# Substitutions in a minibinder against a bacterial HTH dtxR-type domain-containing protein

Target sequence: MPQKKQRSALGSSATVEDYLERILELINVKGYARVVDIAAALKISQASVTNMVQRLDGEGLLKYEKYRGLVLTTAGETLAMSACETVTR

Starting minibinder, 72 residues: DLRREALSLIDKIDKVIKAIGRERAYRRWQRFKRMALRVINGDDPEVEPKLIRLIRNLRKYLRMAQSLLAAQ

Structure prediction before any mutation:
Amino acid sequence: MPQKKQRSALGSSATVEDYLERILELINVKGYARVVDIAAALKISQASVTNMVQRLDGEGLLKYEKYRGLVLTTAGETLAMSACETVTR
Amino acid sequence: DLRREALSLIDKIDKVIKAIGRERAYRRWQRFKRMALRVINGDDPEVEPKLIRLIRNLRKYLRMAQSLLAAQ
Repeated sequence: MPQKKQRSALGSSATVEDYLERILELINVKGYARVVDIAAALKISQASVTNMVQRLDGEGLLKYEKYRGLVLTTAGETLAMSACETVTR
Repeated sequence: DLRREALSLIDKIDKVIKAIGRERAYRRWQRFKRMALRVINGDDPEVEPKLIRLIRNLRKYLRMAQSLLAAQ
């Protein structure tokens, strides 16, 4: 069903992957990813980033480290590198 | 040389992603590759630790791409 009601349930998965991808990019380019850096990179509010980070932390895709800011877990890195089959299934 | 190793990994991943033949996988790899090239070409004093981290991530990317290809 390729029916798009403007961001159907299918779109929510793509948003998570894009978010994790950008976090991984920041870590590789800057060495750290903080809420303020992510907000600037995605051009969205820090409140939006904080809400998403809390959700992703609860799902085990990232965690907060005191001196480094946000880091991705192994599962988070897998989704950030979403060449993997699980996204389509 | 760390840059040479990273470039070698990028070439290997290019080939695996092309063999997978999925448009979404290709587009996401191209985005990651663009970032990787930015790090490789960087001229900051922290480039060496960034290259070491990048190489670790590229090795993971290659393993996951190879696993996906093998499962097809």

The site on this bacterial HTH dtxR-type domain-containing protein had two main parts. One target helix presented acidic Glu21 and Glu25 alongside Leu24, Ile27, Asn28 and Val29. Another carried Glu77 and Met81 and led into a loop containing Ala83 and Cys84. The starting binder met this surface with its helices 2 and 3.

All structures and binding effects here were computed, and none was tested experimentally.

## Round 1: M64N

The predicted effect of M64N on affinity was detrimental. Met64, on binder helix 3, had rested against target Met81. Asparagine hydrogen-bonded to that residue's backbone instead, and binder Lys50 lost its packing against target Val29. The new polar bond probably did not repay the loss of nonpolar contact.

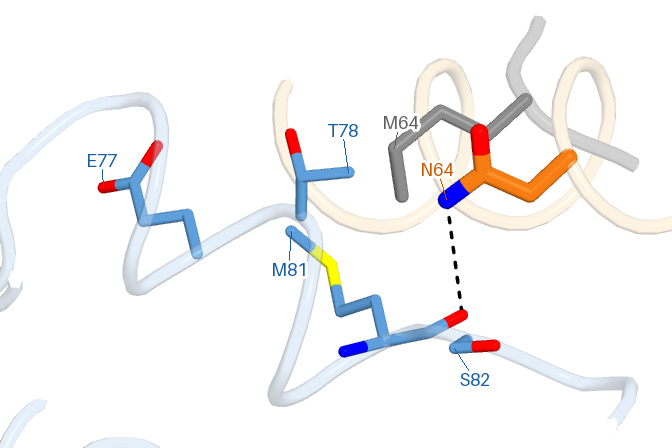
M64N is shown with the old side chain in gray, the new one in orange, and target Glu77, Thr78, Met81 and Ser82 in blue. Throughout, dashed lines are the polar contacts of just the one model drawn; the description keeps to bonds found in a majority of the models.

## Round 2: R3K+R22K+R38E+N57Q

Once R3K+R22K+R38E+N57Q was introduced, the modeled interaction weakened sharply, and the binder could not be placed reliably. Binder Arg38 had formed a salt bridge with target Glu25, while binder Asn57 had hydrogen-bonded to target Asn28 and touched Met81. The binder's Arg3 and Arg22 had made little or no contact. The loss could not be assigned to any single substitution.

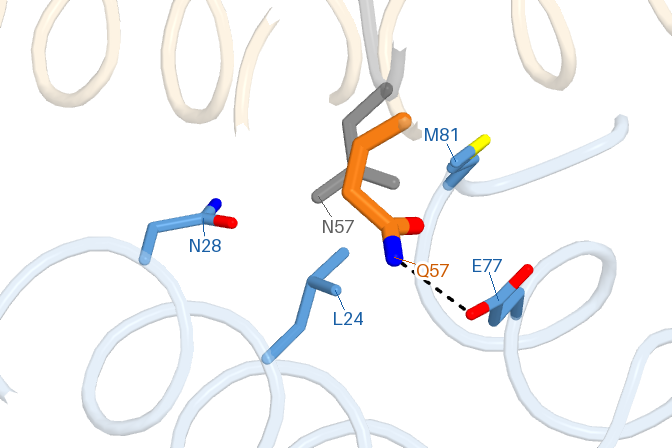
N57Q is shown with target Leu24, Asn28, Glu77 and Met81.

## Round 3: R24M

Predicted affinity following R24M decreased relative to the running best. Arg24, on binder helix 2, had only grazed target Ala14 and Val87, whereas methionine settled against Val87. That closer contact did not explain the decline, although removing a positive charge near an acidic surface may have mattered.

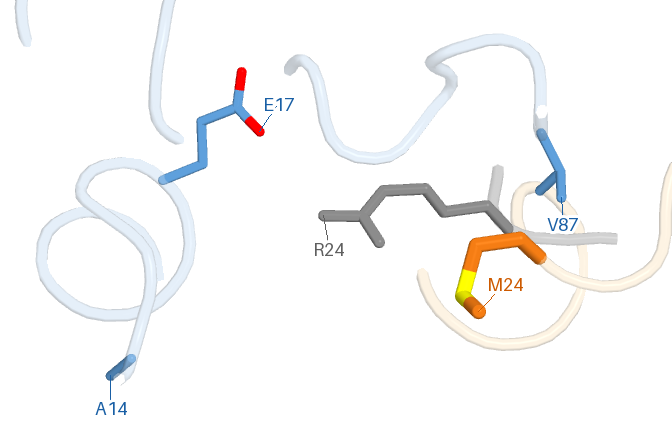
R24M is shown with target Ala14, Glu17 and Val87.

## Round 4: R38K

The R38K variant was predicted to keep roughly the binding strength of the running best, and it was not carried forward. Lysine gave up the arginine's salt bridge to target Glu25 and merely brushed Val29. Arg31, also on binder helix 2, picked up a bridge to Glu25, which may have compensated.

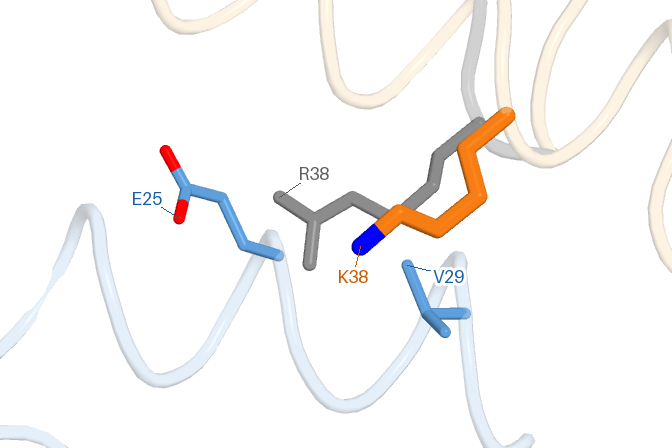
R38K is shown with target Glu25 and Val29.

## Round 5: N57Y

Following N57Y, the modeled complex showed impaired binding. On binder helix 3, tyrosine traded a hydrogen bond to target Asn28 and contact with Met81 for packing against Leu24 and Asn28. The binder shifted, gaining contacts with target Val87 through Arg89 while its helix 2 lost contacts made by Arg31, Phe32 and Met35. The ring was probably too bulky for the original fit.

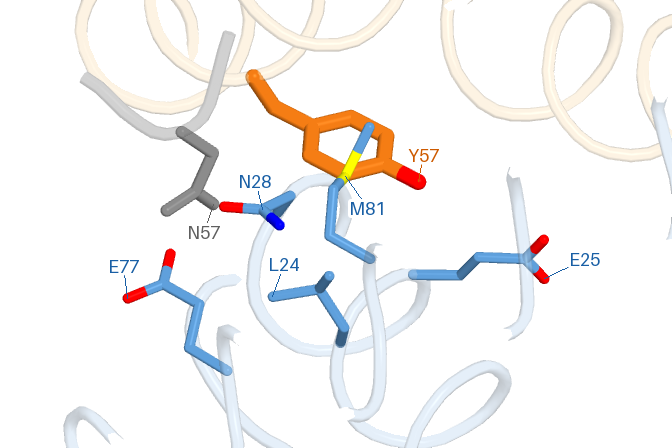
N57Y is shown with target Leu24, Glu25, Asn28, Glu77 and Met81.

## Round 6: A25E+R28L

The computed effect of A25E+R28L on affinity was severely detrimental, and no dependable binding arrangement emerged. On binder helix 2, Ala25 had touched target Ala83, while Arg28 had paired with target Glu17 and Glu21 and hydrogen-bonded to the backbone of Leu79 and Ala80. Removing a cation and adding an anion near this acidic patch could both have contributed.

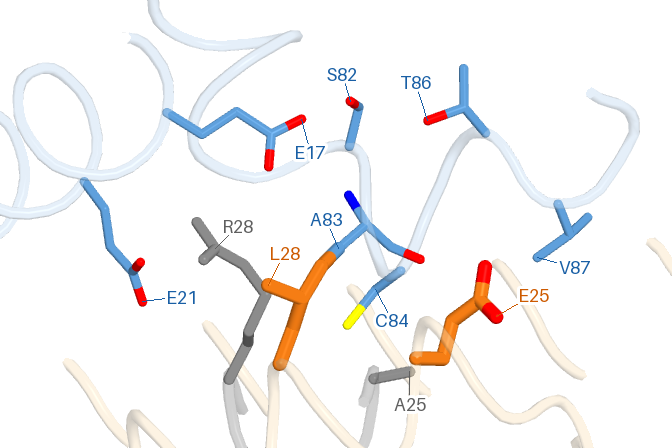
A25E and R28L are shown with target residues including Glu17, Glu21, Ser82 and Ala83.

## Round 7: K60E

Once K60E was introduced, the predicted interaction strengthened, and this variant became the running best. Position 60, on binder helix 3, kept its contact with target Met81 but lost its salt bridge to Glu77. Elsewhere, binder Arg31 gained a bridge to target Glu25. The local contacts did not explain the improvement, but the lysine's bridge appeared dispensable.

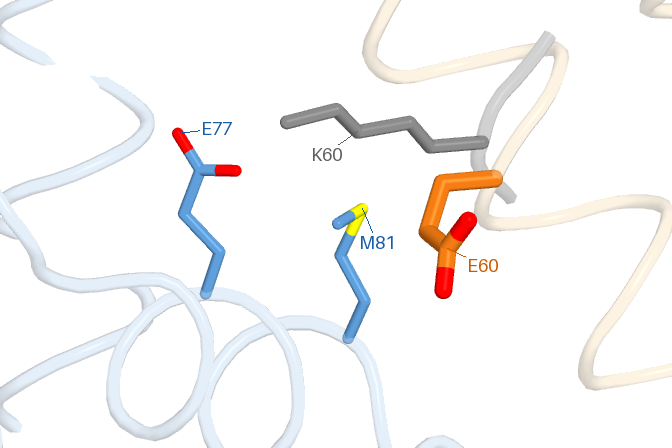
K60E is shown with target Glu77 and Met81.

## Round 8: M35E

Against the running best, expected affinity following M35E decreased steeply, leaving the binder's placement uncertain. Met35, on binder helix 2, had lain across target Glu25, Asn28 and Val29. Glutamate would replace that flexible nonpolar surface with a negative charge beside Glu25, so repulsion and the cost of burying a charge were likely causes.

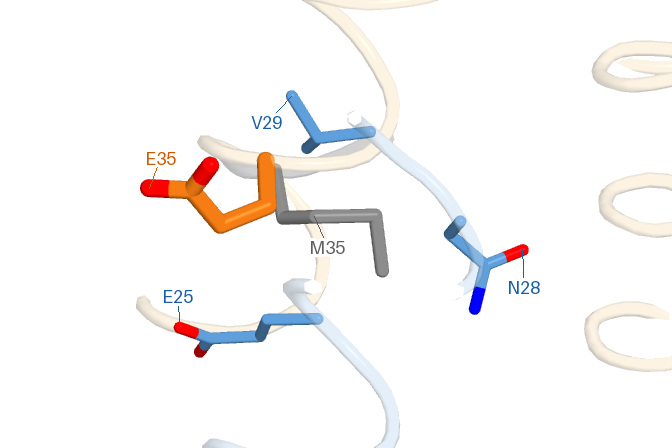
M35E is overlaid on the earlier design's pose, with target Glu25, Asn28 and Val29.

## Round 9: D14E+F32R+V47I+N57Q

The D14E+F32R+V47I+N57Q variant lost a great deal of predicted binding strength and had no well-defined bound position. Binder Asp14 and Val47 had made no lasting target contact, whereas binder Phe32 had leaned on target Met81 and binder Asn57 had hydrogen-bonded to target Asn28. Replacing an interface aromatic with charged arginine was a plausible cause, though it was not tested alone.

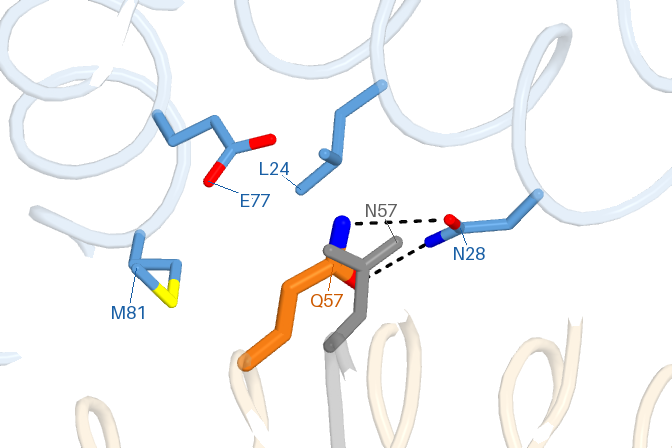
N57Q is shown beside target Leu24, Asn28, Glu77 and Met81.

## Round 10: F32Y+Y61W

Following F32Y+Y61W, computed binding was badly impaired, with no trustworthy model of the complex. Binder Phe32 and Tyr61 had both contacted target Met81, from helices 2 and 3 respectively, and Tyr61 had also reached target Ala83. Both stayed aromatic, but a snug patch may have had no room for an added hydroxyl, a larger ring, or the two together.

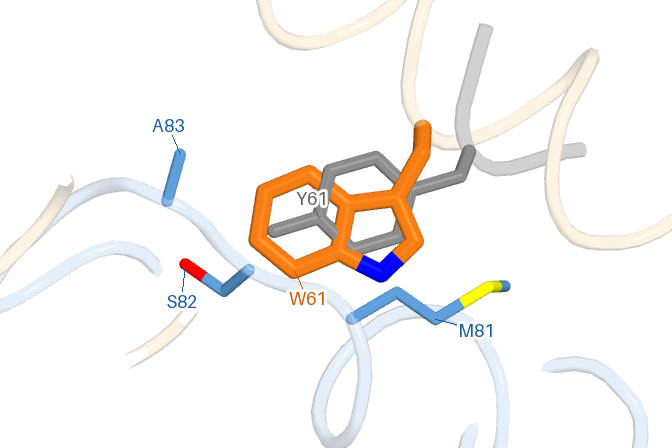
Y61W is shown with target Met81, Ser82 and Ala83.

## Round 11: R28E+L54I

The expected effect of R28E+L54I on affinity was strongly detrimental, and the binding geometry was unresolved. In the running best, binder Arg28 formed salt bridges with target Asp18 and Glu21, while binder Leu54 only skimmed target Asn28. Charge reversal opposite these carboxylates seemed the likelier cause, although β-branched isoleucine could also have disturbed binder helix 3.

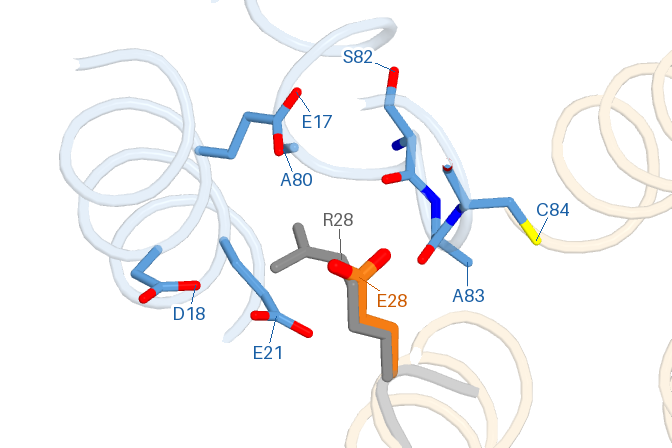
R28E is overlaid on the earlier design's pose, with target residues including Glu17, Asp18, Glu21 and Ala83.

## Round 12: Y61Q

Once Y61Q was introduced, the predicted interaction weakened greatly, and no convincing bound arrangement remained. Binder Tyr61 had covered target Met81 and Ala83. Glutamine is polar and lacks a broad, flat face, so this single substitution suggested that the ring's packing was an important support for the interface.

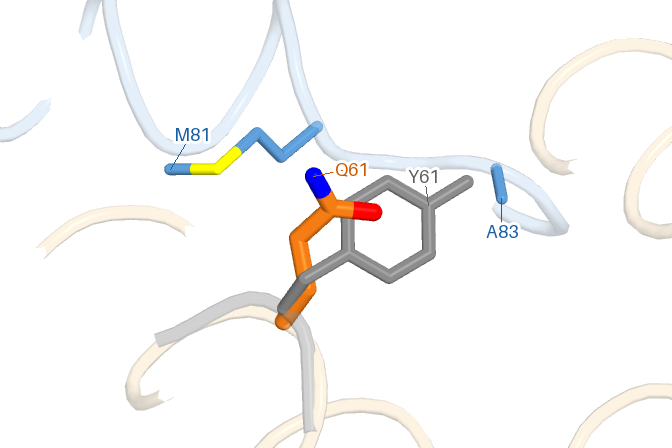
Y61Q is overlaid on the earlier design's pose, with target Met81 and Ala83.

## Round 13: N57Q+L68A

Modeled affinity following N57Q+L68A increased, and both substitutions joined K60E in the running best. Binder Gln57 kept the hydrogen bond to target Asn28 and also reached Met81, which asparagine had not done in the preceding running best. Near the end of binder helix 3, position 68 exchanged a glancing contact with target Cys84 for one with Thr86.

Binder Arg31 lost both its bridge to target Glu25 and its proximity to the like-charged target Arg22, and binder Met35 lost its packing against target Val29. Glutamine's longer reach may have helped, but its share could not be separated from that of L68A.

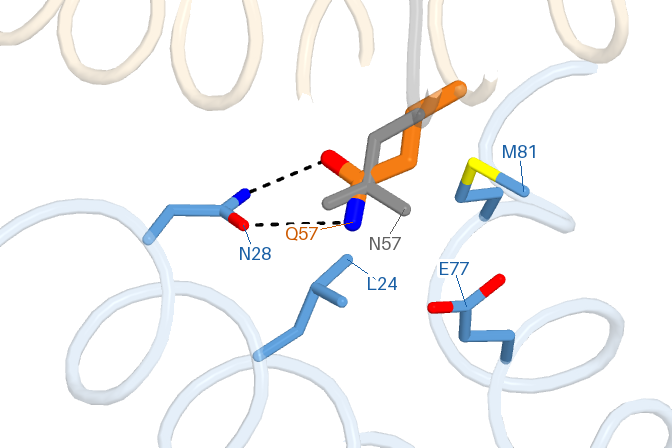
N57Q is shown among target Leu24, Asn28, Glu77 and Met81.

## Round 14: A25I+R53H+E60I+A65M

The A25I+R53H+E60I+A65M variant lost predicted binding strength against the running best. Binder Arg53 had lain against target Ile27 and hydrogen-bonded to its backbone, whereas the shorter histidine bonded to target Glu77. Binder Ile60 still touched target Met81. Binder Met65 met target Val87, which binder Ile25 only grazed. Losing the hold on Ile27 may have outweighed the peripheral gains, though no substitution was isolated.

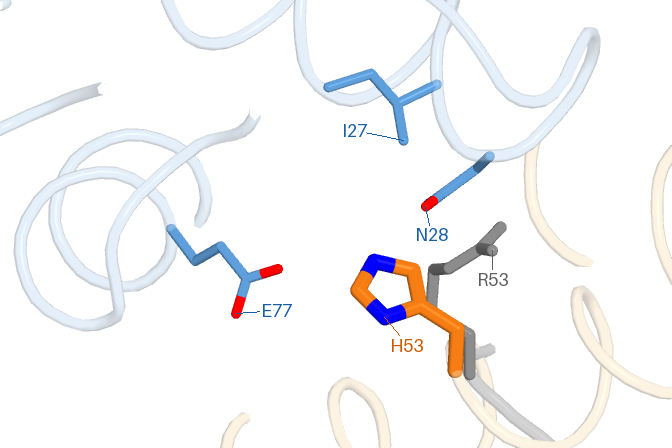
R53H is shown with target Ile27, Asn28 and Glu77.

## Round 15: F32Y+R56K

Following F32Y+R56K, the modeled complex showed greatly impaired binding. Binder Tyr32 kept the phenylalanine's contact with target Met81 but not with Leu24. Binder Lys56 failed to retain the arginine's salt bridge to target Glu77, and binder Arg53 lost its hydrogen bond to target Ile27. A poorly accommodated hydroxyl, lysine's shorter reach, or both could have been responsible.

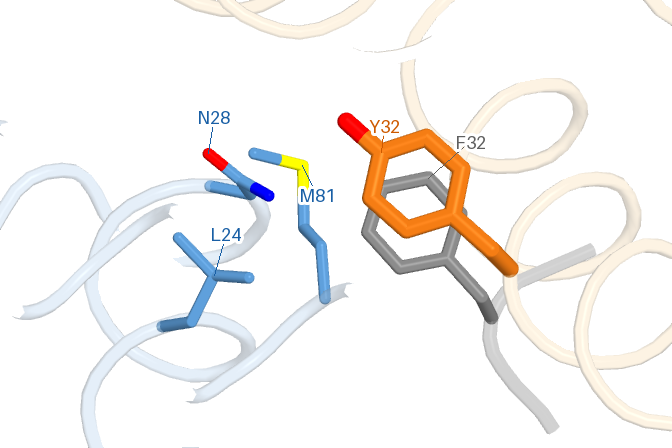
F32Y is shown with target Leu24, Asn28 and Met81.

## Round 16: R24F+E60P

The predicted effect of R24F+E60P on affinity was detrimental. In the running best, binder Arg24 formed a salt bridge with target Glu85, which phenylalanine could not make. Binder positions 60 and 64 both lost their packing against target Met81, perhaps because proline distorted helix 3. Binder Arg31 regained its bridge to target Glu25, apparently without making up for these losses.

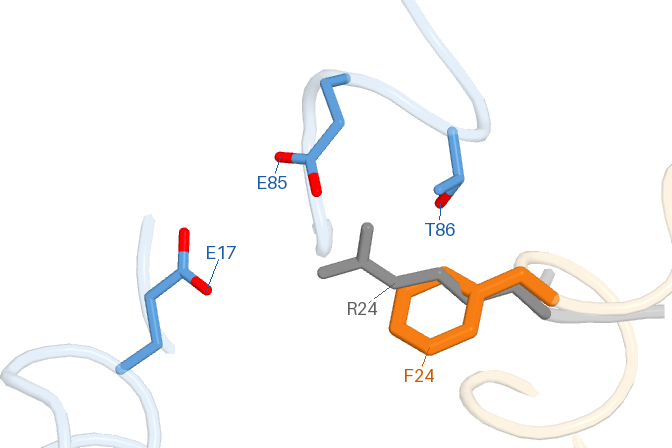
R24F is shown with target Glu17, Glu85 and Thr86.

## Round 17: K50T

Once K50T was introduced, the computed interaction weakened drastically. Lys50, on binder helix 3, had hydrogen-bonded to the backbone of target Val29, near the end of a helix, where free carbonyls tend to welcome a positive group. Threonine was probably too short for this and made only faint contact with target Asn28. Binder Arg53 also lost its packing against target Ile27.

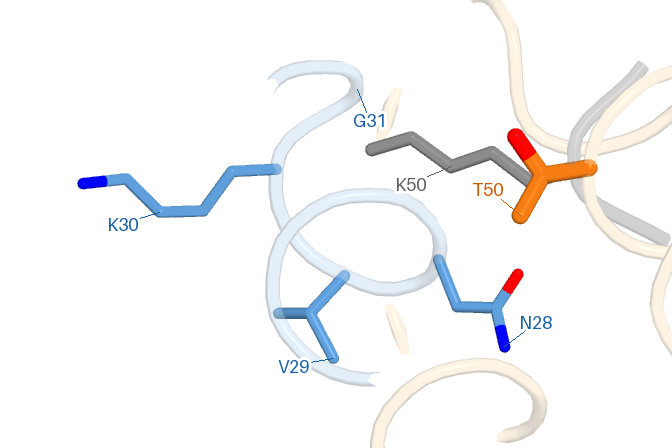
K50T is shown with target Asn28, Val29, Lys30 and Gly31.

## Round 18: R3K+L7R+R28K+R38E

Predicted affinity following R3K+L7R+R28K+R38E increased, and this variant became the running best. Binder Arg28 had by then retained only its packing against target Ala83. Lysine kept that contact and added a salt bridge to target Glu21. Binder Glu38 sat more closely against target Val29, while positions 3 and 7 on binder helix 1 stayed outside the interface.

Binder Arg31 switched its bridge from target Glu21 to Glu25, again approaching target Arg22, and binder Gln57 gained contact with target Leu24. A better pairing of charges along helix 2 was a possible explanation, but no single substitution could be credited.

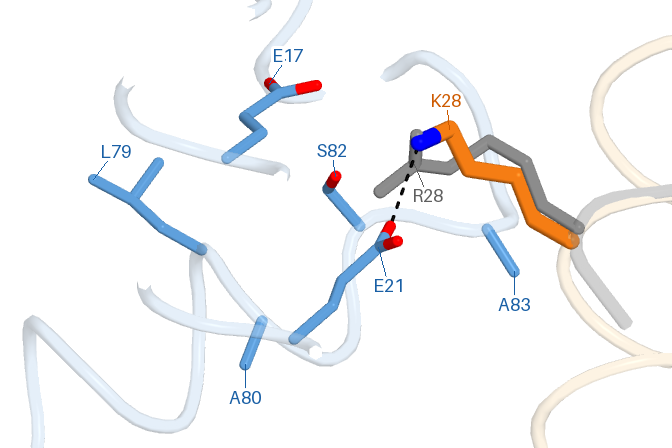
R28K is shown with target residues including Glu17, Glu21, Ser82 and Ala83.

## The best design

The round 18 variant was the best overall and was predicted to bind far better than the starting design. It carried R3K+L7R+R28K+R38E+N57Q+K60E+L68A.

Final sequence: DLKREARSLIDKIDKVIKAIGRERAYRKWQRFKRMALEVINGDDPEVEPKLIRLIRQLREYLRMAQSALAAQ

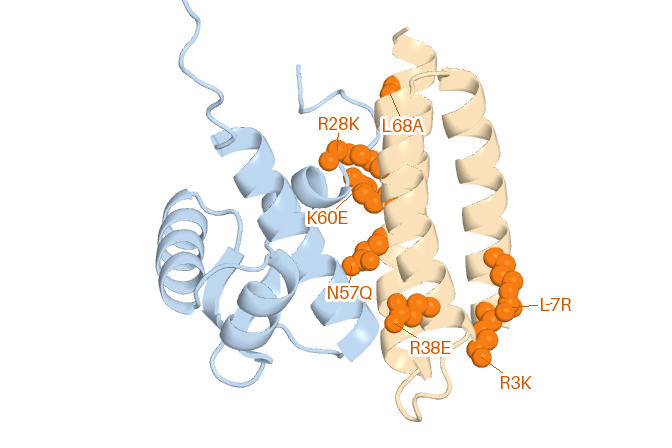
The whole final complex is shown with the target in pale blue, the binder in pale orange, and side chains that differ from the start as orange spheres.

## What this target wants from a binder

The predictions favored a nonpolar center, with binder Phe32, Tyr61 and Met64 around target Met81 and binder Met35 across target Glu25 and Asn28. At binder position 57 they favored an amide that could hydrogen-bond to target Asn28, with glutamine in the best design.

Around that center, they favored long, positively charged side chains. Lysine or arginine at binder position 28, together with binder Arg31, faced target Glu21 and Glu25. Binder Lys50 and Arg53 reached the backbone of target Val29 and Ile27, and binder Arg56 paired with target Glu77. Of these, only Lys50 was changed alone. Positive charge was not preferred everywhere, since glutamate outperformed lysine at binder position 60 and also occupied position 38 in the best design.

The clearest things to avoid, according to the predictions, were the polar replacements M35E, Y61Q and M64N, a bulky ring at binder position 57, a short side chain at 50, and methionine in place of binder Arg24. Combined substitutions argued less directly against leucine or glutamate at binder position 28, tyrosine or arginine at 32, and proline within helix 3.